# Side-chain swaps in a nanobody against a PTS EIIB protein

The target is a PTS EIIB type-1 domain-containing protein from Bacillota.

Target sequence: MAYKELARKIVENVGGKENVRSVVHCITRLRFKLKDEGKANTEVLKNMDGVVTVMKSGGQYQVVIGNHVPDVFEAVVKEGGFETSTSQSPEDDSNDSDQSLLSRAIDTI

Starting nanobody, numbered sequentially along the chain: QLQLVESGGGLVQAGGSMRLSCAASRNTEDQQMGWHRQAPGKQRELVAKIFRQLTNYADSVKGRFTISRDNTKNTVYLQMNSLKVEDTAVYYCAASVFIGGGSYWGQGTQVTVSS

This is the structural model for those sequences.
Amino acid sequence: MAYKELARKIVENVGGKENVRSVVHCITRLRFKLKDEGKANTEVLKNMDGVVTVMKSGGQYQVVIGNHVPDVFEAVVKEGGFETSTSQSPEDDSNDSDQSLLSRAIDTI
Amino acid sequence: QLQLVESGGGLVQAGGSMRLSCAASRNTEDQQMGWHRQAPGKQRELVAKIFRQLTNYADSVKGRFTISRDNTKNTVYLQMNSLKVEDTAVYYCAASVFIGGGSYWGQGTQVTVSS
Repeated sequence: MAYKELARKIVENVGGKENVRSVVHCITRLRFKLKDEGKANTEVLKNMDGVVTVMKSGGQYQVVIGNHVPDVFEAVVKEGGFETSTSQSPEDDSNDSDQSLLSRAIDTI
Repeated sequence: QLQLVESGGGLVQAGGSMRLSCAASRNTEDQQMGWHRQAPGKQRELVAKIFRQLTNYADSVKGRFTISRDNTKNTVYLQMNSLKVEDTAVYYCAASVFIGGGSYWGQGTQVTVSS
């Protein structure tokens, strides 16, 4: 898979698969809930090819990918062995598409 | 495929300003674009990235450098203010395309800051 190495490095640098409570994505971002954000290597992630930046907001560790995020998400789920549906996310994922629309509108101006 | 051409480098006195340009051969609106630099004897380092309105700066340049883009000209800019001798390097424009695991790089432009 074209995104396998990127996904492996992302999972490693968020503290490994054992550090991930959940992962979902919006249009441009991977949104992790981590057990311990102190285990994440934020500076390494920010300097990675394929990662725009990292943001921490709303109890989420957000890795900004850009326009290929669905493909990167699929690879991340596979590399970490995570379950692949929004049903594995906390019950607050009903707003994900609205957040995606808001994020996309802000990003395109 | 994608070609990037840097311009705007040269000699400048410390405390001065300079703007670098990176012209792309096609639309890069949805690409991560960035500037890196390599000083003599050092590893290439990230200076700044931009994706749409999101930016990321190295700590050493925050508050002094500004990355921007003009999508109508397919051009990315790096405005460098309050230049220091430490900013002397070859500056490279890059477009991050992680399909296939690569990036496109320009050939670089020299920036020399004299004291």

Every structure and outcome here reflects a computed view of the interface, and none comes from a laboratory measurement.

1. Q: Suppose we leave the variant with Lys49Trp, Leu54Asp, Phe98Val and Ser103Tyr off the panel. Do we miss a better predicted binder? A: No, predicted binding declines against the starting design, which remains our reference, meaning the best design so far. The swaps alter size and charge in CDR2 and trade bulk within CDR3. Neither design can be placed reliably on the target, so contacts cannot explain the decline.

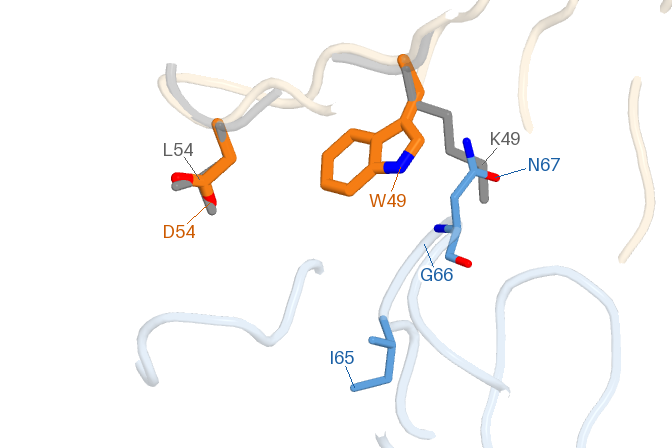
Lys49Trp and Leu54Asp near target Ile65, Gly66 and Asn67, with the old binder laid onto the new pose, old side chains gray, new ones orange and target residues blue. Throughout, dashed lines are the polar contacts of just the one model drawn; only those that persist from model to model count as bonds in the text.

2. Q: The claim is that Arg52Gln makes a better predicted binder than the reference. Agree or disagree? A: Disagree; it comes out about equal, and the reference stays. This CDR2 position loses its positive charge while remaining polar, and the binder's placement is still uncertain.

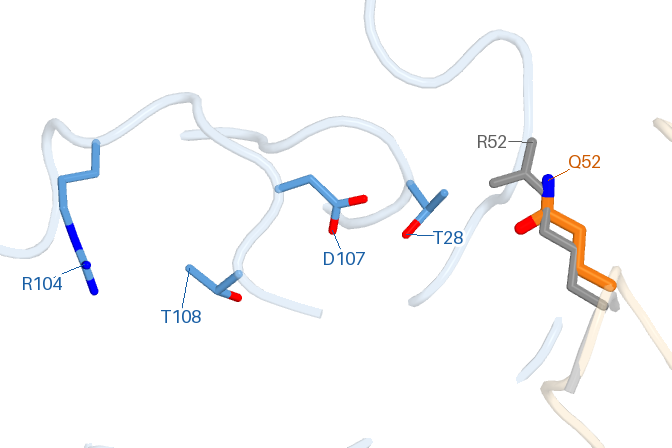
Arg52Gln, shown with target Thr28, Arg104, Asp107 and Thr108.

3. Q: Could you tell me whether the variant with Gln32Phe, Gln53Trp and Asn56Glu is predicted to bind more tightly or more loosely? A: More loosely, so we keep the starting design. Two aromatic rings and an acid replace three amides across CDR1 and CDR2. With no dependable pose before or after, and three swaps at once, we cannot single out a cause.

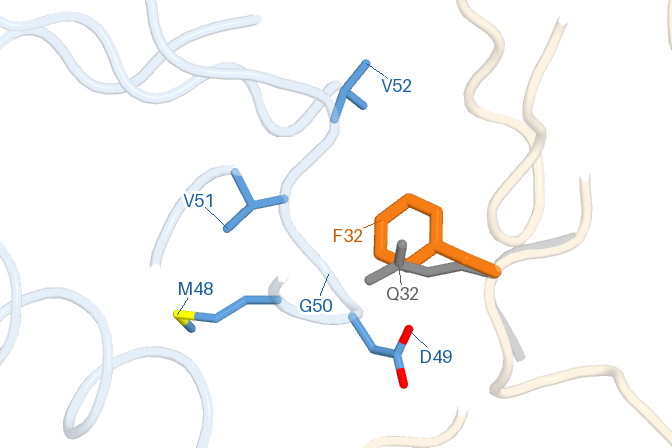
Gln32Phe beside target Met48 through Val52, with the old binder laid onto the new pose.

4. Q: Does Gln32Ile help or hurt predicted binding? A: It helps, and this variant becomes the reference. The binder had no well-defined position with glutamine; now it has one, with its CDR1 Ile32 resting against target Gly50 and Val52. Glycine leaves backbone exposed and valine offers a nonpolar surface, so a branched hydrocarbon probably suits this patch better than an amide that needs hydrogen-bond partners.

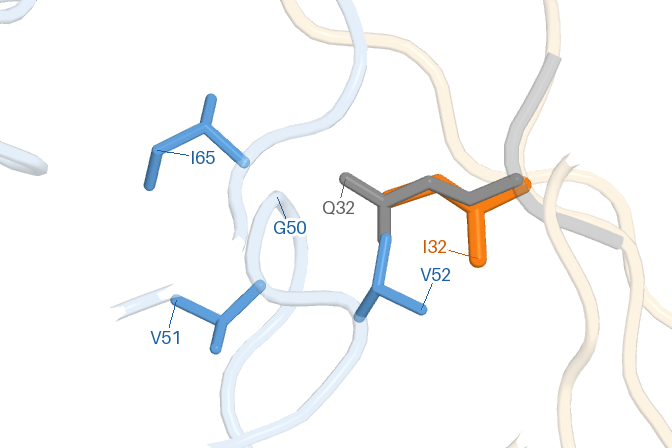
Gln32Ile with target Gly50, Val51, Val52 and Ile65.

5. Q: Does Leu54Phe weaken or strengthen the modelled association? A: It strengthens it, and we carry the swap forward. In CDR2, leucine only grazes target Thr28, Arg29, Val52 and Val64, whereas phenylalanine settles against target Arg29, Met55 and Val64. The larger ring plausibly fills space that leucine leaves open, and methionine, valine and the hydrocarbon stem of arginine all make good neighbours for it.

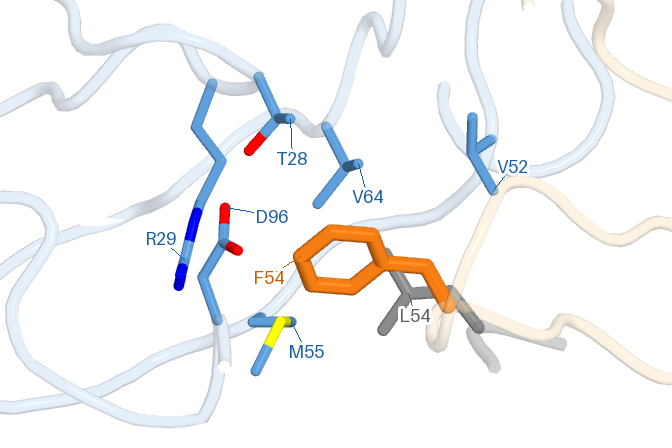
Leu54Phe among target Thr28, Arg29, Val52, Met55 and Val64.

6. Q: Do Asp30Thr, Val97His, Phe98Gly and Gly100Pro together strengthen the binder's predicted hold? A: Yes, they do, and all four enter the reference. Binder position 30 trades a backbone hydrogen bond to target Asn67 for packing against it. Where Phe98 pressed on target Gly50, Asn67 and His68, Gly98 only brushes target Tyr3, Leu6, Asp49 and Gly50. Positions 97 and 100 had no lasting contacts; His97 now skims target Tyr3 and His68, and Pro100 target Ala2. A reshaped CDR3 may fit better, but the gain belongs to the set.

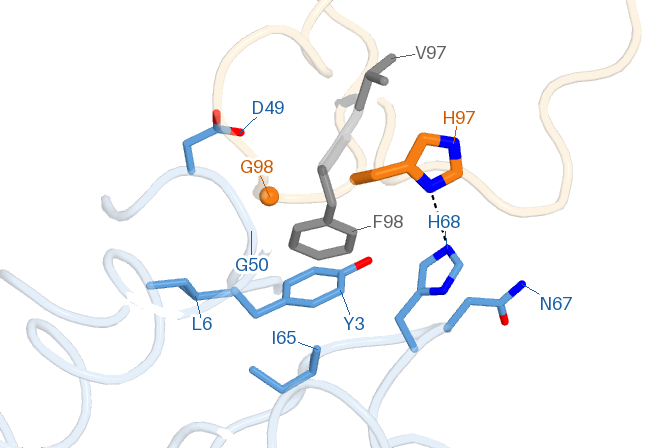
Phe98Gly and Val97His with target Tyr3, Leu6, Asp49, Gly50, Asn67 and His68.

7. Q: If we drop the variant with Ile32Thr, Ser96Arg and His97Tyr, do we overlook a better predicted binder? A: No, modelled binding declines, so we can drop it. Ile32 covers target Gly50, Val51 and Val52, while threonine keeps only Val52. Arg96 loses serine's hydrogen bond to target Asp49, and the light contacts of position 97 shift from target Tyr3 and His68 to Asp49 and Gly50. The losses seem to outweigh new packing by binder Phe51 on target Thr28 and binder Asn56 on target Lys46.

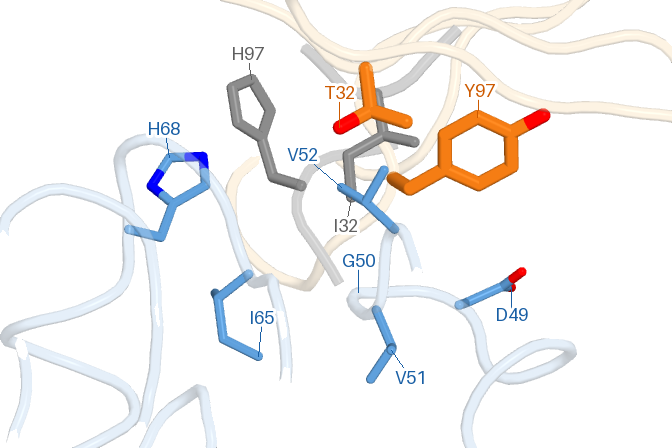
Ile32Thr and His97Tyr with target Asp49 through Val52, Ile65 and His68.

8. Q: Someone claims that Arg52Glu improves predicted binding. Do you agree? A: Disagree; it is about equal, and the reference is unchanged. Arginine makes glancing contact with target Ile27 and Thr28, and glutamate with just the latter. When reversing a charge matters so little, the side chain probably sits at the rim of the interface, largely in solvent.

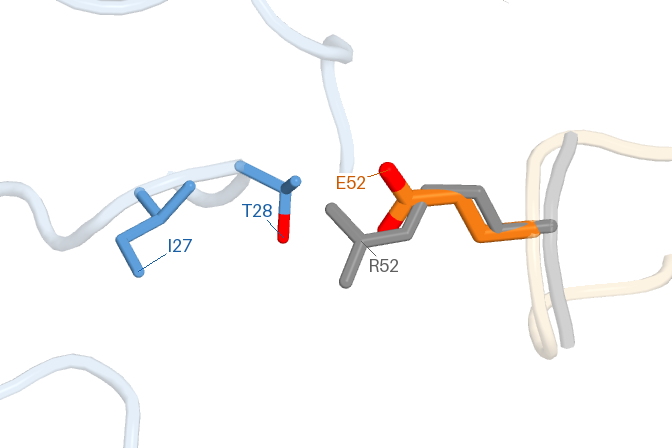
Arg52Glu beside target Ile27 and Thr28.

9. Q: Would you expect tighter or looser modelled binding from Lys49Gln, Phe54Thr, His97Gln and Gly98Leu? A: Far looser, and none is kept. The variant no longer docks in any reliable way. In the reference, binder Lys49 hydrogen-bonds to the backbone of target Lys46, Met48 and Val51 and leans on target Val52, while Phe54 covers the patch around target Met55. His97 and Gly98 touch only lightly. Losing the lysine and the ring is a plausible cause, though these swaps are not tested separately.

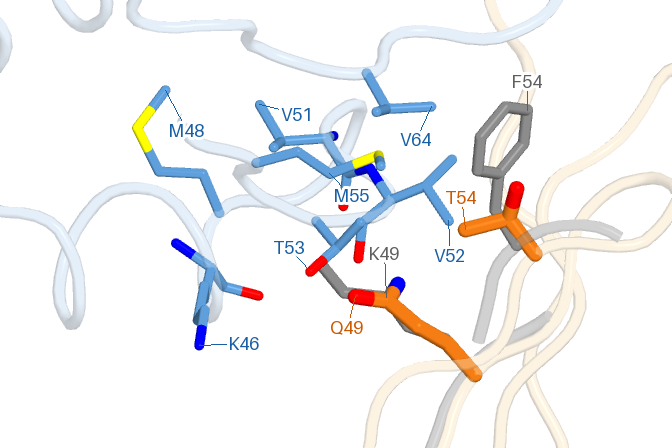
Lys49Gln and Phe54Thr with target Lys46, Met48, Val51, Met55 and Val64, the variant laid onto the earlier design's pose.

10. Q: Is Ser103Thr predicted to help or hurt? A: Neither, so serine stays. Both side chains offer a hydroxyl from CDR3, and both hydrogen-bond to target Asp49. The bond survives, and threonine's extra methyl group apparently adds little.

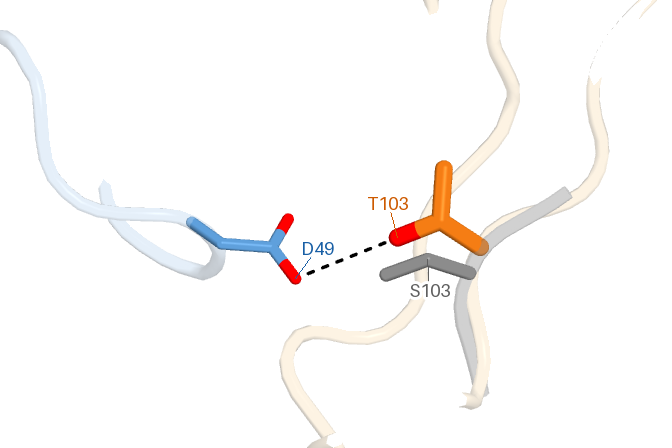
Ser103Thr next to target Asp49.

11. Q: Do Ile32Glu, Asn56Leu and Pro100Gly weaken or strengthen the computed association? A: They weaken it greatly, and the reference stands. No trustworthy pose remains, so we reason from the old contacts. Glutamate brings a charge to where Ile32 met target Gly50, Val51 and Val52. Binder Asn56 lay against target Thr53 and hydrogen-bonded to the backbone of target Lys46 and Val52, a setting ill suited to nonpolar leucine. Glycine may also loosen CDR3 where proline grazed target Ala2. Any of these could contribute.

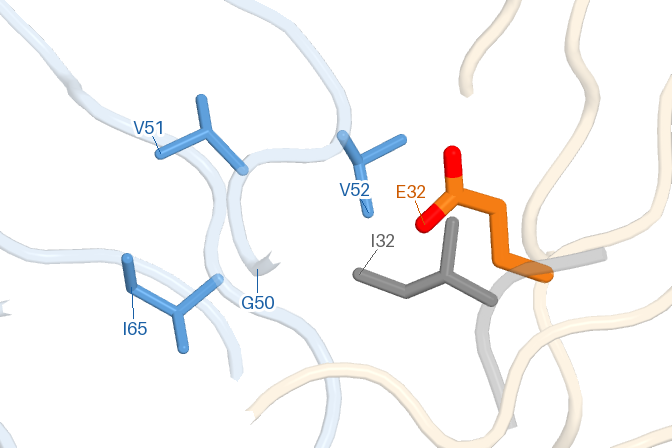
Ile32Glu with target Gly50, Val51, Val52 and Ile65.

12. Q: Does Gly98Phe strengthen the binder's predicted grip? A: No, it gets weaker, and glycine stays. The restored ring lies firmly against target Tyr3, Leu6 and Gly50, which glycine only brushes, but binder Thr30 and Phe51 both lose their packing on target Asn67. Bulk here may nudge the other loops out of place, so we must judge a swap across the whole interface.

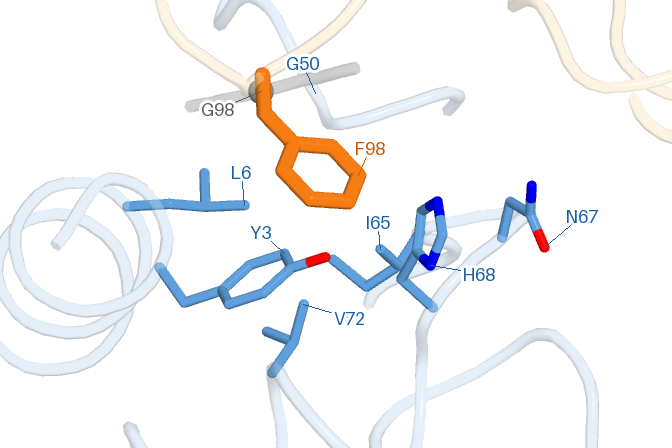
Gly98Phe among target Tyr3, Leu6, Gly50, Asn67 and His68.

13. Q: Would passing over the variant with Thr30Asp, Arg52Glu, Ser96Arg and Ser103Thr cost us a better predicted binder? A: No, predicted binding falls steeply, and we set it aside. Arg96 packs against target Asp49 and forms a salt bridge with it, but this replaces the hydrogen bonds of both serines, and Thr103 disengages. Asp30 scarcely reaches target Asn67, Glu52 stays marginal, and binder Ile99 loses its packing on target Ala2. Arg52Glu and Ser103Thr are each neutral alone, which points toward the other swaps or the combination.

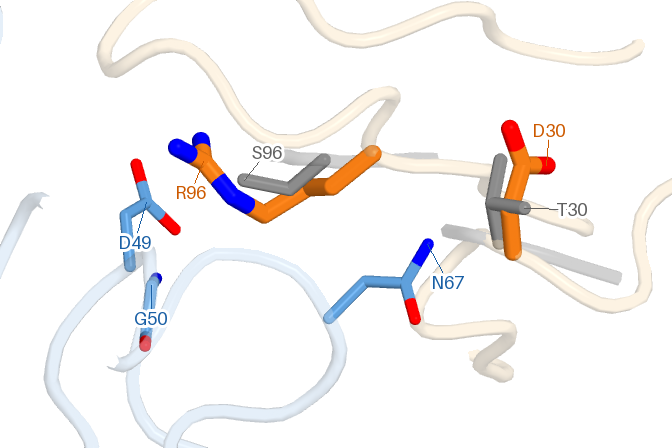
Ser96Arg and Thr30Asp with target Asp49, Gly50 and Asn67.

14. Q: Take the claim that Ile32Ala beats the reference in predicted binding. Agree or disagree? A: Disagree; it does worse, and isoleucine stays. Snug contact with target Gly50, Val51 and Val52 shrinks to a faint touch on Val52, suggesting that alanine is too small. Elsewhere, binder Phe51 gains packing on target Thr28, Pro100 on target Leu6, and Gly101 a backbone hydrogen bond to target Asp49. Against that, binder Thr30 and Phe51 lose packing on target Asn67, as does Ile99 on target Ala2.

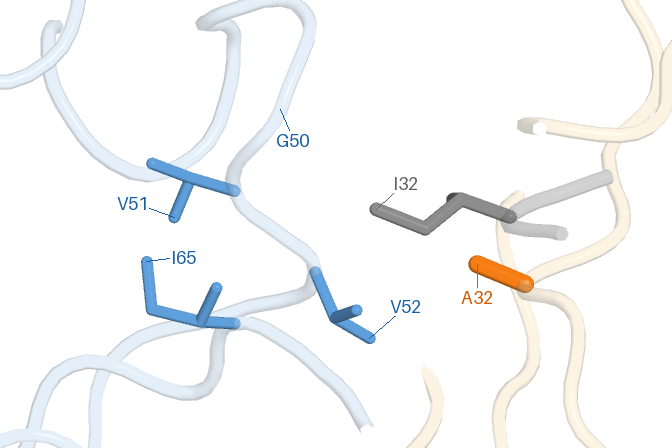
Ile32Ala with target Gly50, Val51, Val52 and Ile65.

15. Q: Can you say whether Thr30Arg, Phe54Asn and Asn56Ser give tighter or looser predicted binding? A: Much looser, so the reference holds. Arg30 still rests on target Asn67. Asn54 retains target Val64 but gives up the ring's contacts with target Arg29 and Met55. The shorter Ser56 retains target Thr53 but loses the hydrogen bonds to the backbone of target Lys46 and Val52. The CDR2 losses are the likelier explanation, although we cannot apportion the effect.

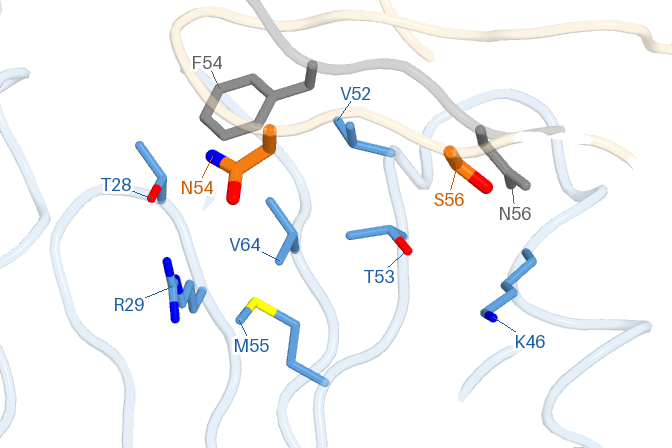
Phe54Asn and Asn56Ser with target Arg29, Lys46, Val52, Thr53, Met55 and Val64.

16. Q: Does Thr30Tyr help or hurt in the prediction? A: Neither, and we keep threonine. Either residue lies against target Asn67, and with tyrosine present, binder Arg52 also makes closer contact with target Thr28. Position 30 appears to have room for a ring without profiting from one.

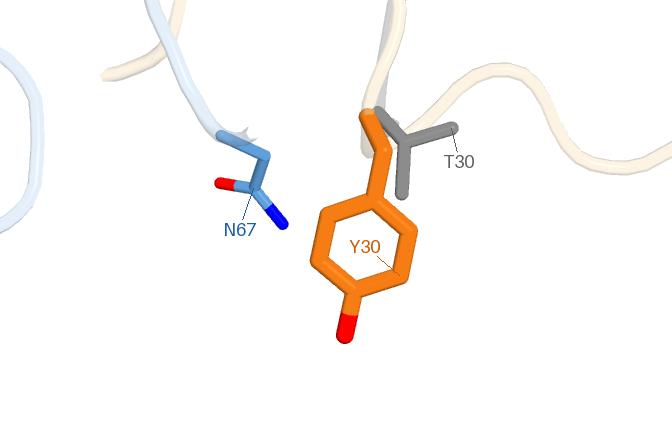
Thr30Tyr beside target Asn67.

17. Q: Do the binder swaps Thr28Val, Gln31Tyr and Arg52Glu weaken or strengthen the predicted association? A: They strengthen it, giving us a new reference. Binder positions 28 and 31 have no persistent target contact before or after. Glu52 grazes target Thr28, where arginine also reached Ile27, and binder Thr30 eases off target Asn67. These contacts do not explain the gain. Since Arg52Glu alone is neutral, the CDR1 swaps probably contribute, perhaps through loop shape.

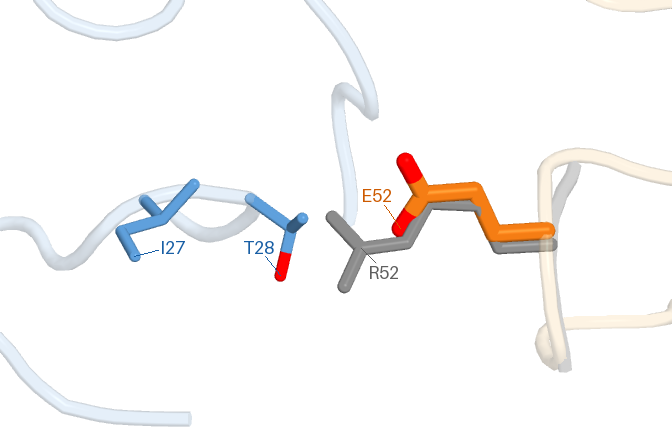
Arg52Glu with target Ile27 and Thr28.

18. Q: Do Thr30Asp, Ile32Thr and Ser96Lys strengthen the modelled hold on the target? A: No, it weakens, and none is carried forward. Position 30 stays in faint contact with target Asn67. Thr32 merely skims target Val52 and Ile65, giving up isoleucine's close fit. Lys96 makes a salt bridge to target Asp49 in place of serine's hydrogen bond, and binder Ser103 loses its own bond to that aspartate. The charge pair apparently cannot make up for what is lost.

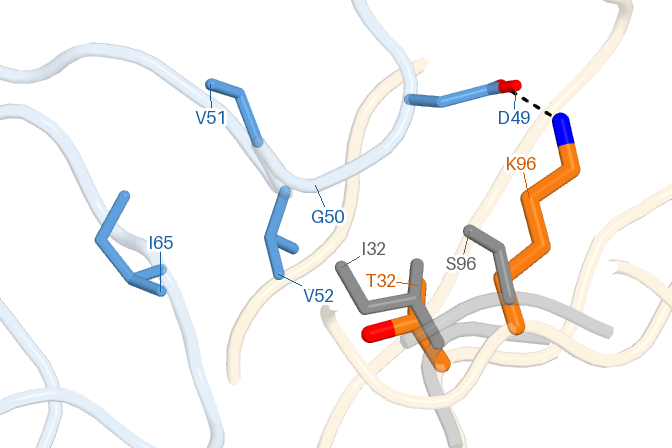
Ile32Thr and Ser96Lys with target Asp49 through Val52 and Ile65.

19. Q: If Thr55Arg comes off the panel, do we miss a better predicted binder? A: No, it is expected to bind about the same, and the reference stays. Threonine and arginine alike hardly meet target Thr53, suggesting that this CDR2 side chain points mostly away. Binder Asn56 gains packing on target Lys46 without a clear benefit.

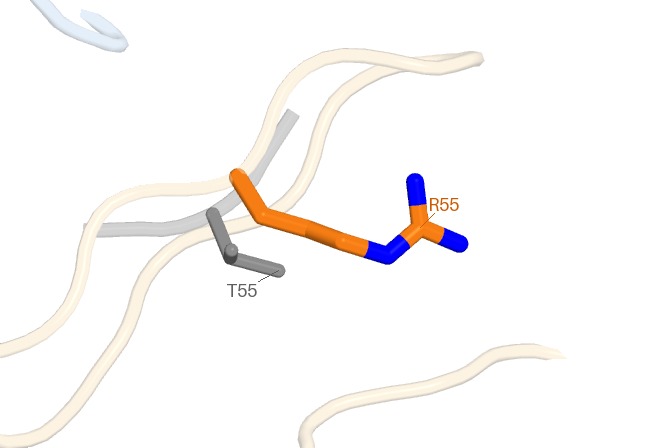
Thr55Arg, with no target residue close enough to be drawn.

The best design overall is variant 17: QLQLVESGGGLVQAGGSMRLSCAASRNVETYIMGWHRQAPGKQRELVAKIFEQFTNYADSVKGRFTISRDNTKNTVYLQMNSLKVEDTAVYYCAASHGIPGGSYWGQGTQVTVSS

It carries Thr28Val, Asp30Thr, Gln31Tyr, Gln32Ile, Arg52Glu, Leu54Phe, Val97His, Phe98Gly and Gly100Pro. Its interface is confidently modelled, and it is predicted to bind far better than the starting design.

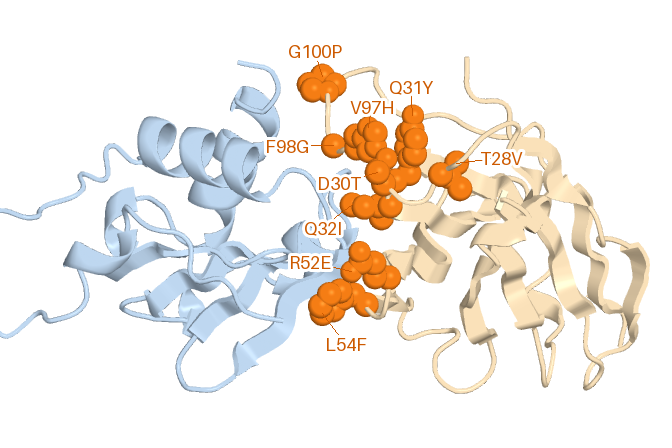
The whole final complex, with the target pale blue, the binder pale orange and the side chains that differ from the start as orange spheres.

What, then, does this target want from a binder? The predictions favor hydrophobic side chains of the right size at two positions, each supported by single swaps. Isoleucine at binder position 32 covers target Gly50, Val51 and Val52, and outperforms both glutamine and alanine. Phenylalanine at 54 outperforms leucine and, in the final design, meets target Thr28, Arg29, Met55 and Val64. Further packing comes from binder Phe51 on target Val52, Gly66 and Asn67, binder His97 on target His68, binder Ile99 on target Tyr3, and framework Leu46 on target Asn47.

The favored designs also keep polar partners in place: binder Lys49 and Asn56 for the target backbone between Lys46 and Val52, and small hydroxyl side chains at binder 96 and 103 for target Asp49. This evidence is less direct, since it comes mostly from combined swaps.

The predictions argue against a bulky ring at binder 98 once glycine is in place, and against shrinking 32. With the same caution about combined swaps, they disfavor polar replacements at 32 or 54 and long positive side chains at 96, even when a salt bridge forms. Binder positions 30, 52 and 55 tolerate the single swaps tried, and look like the places with the most freedom.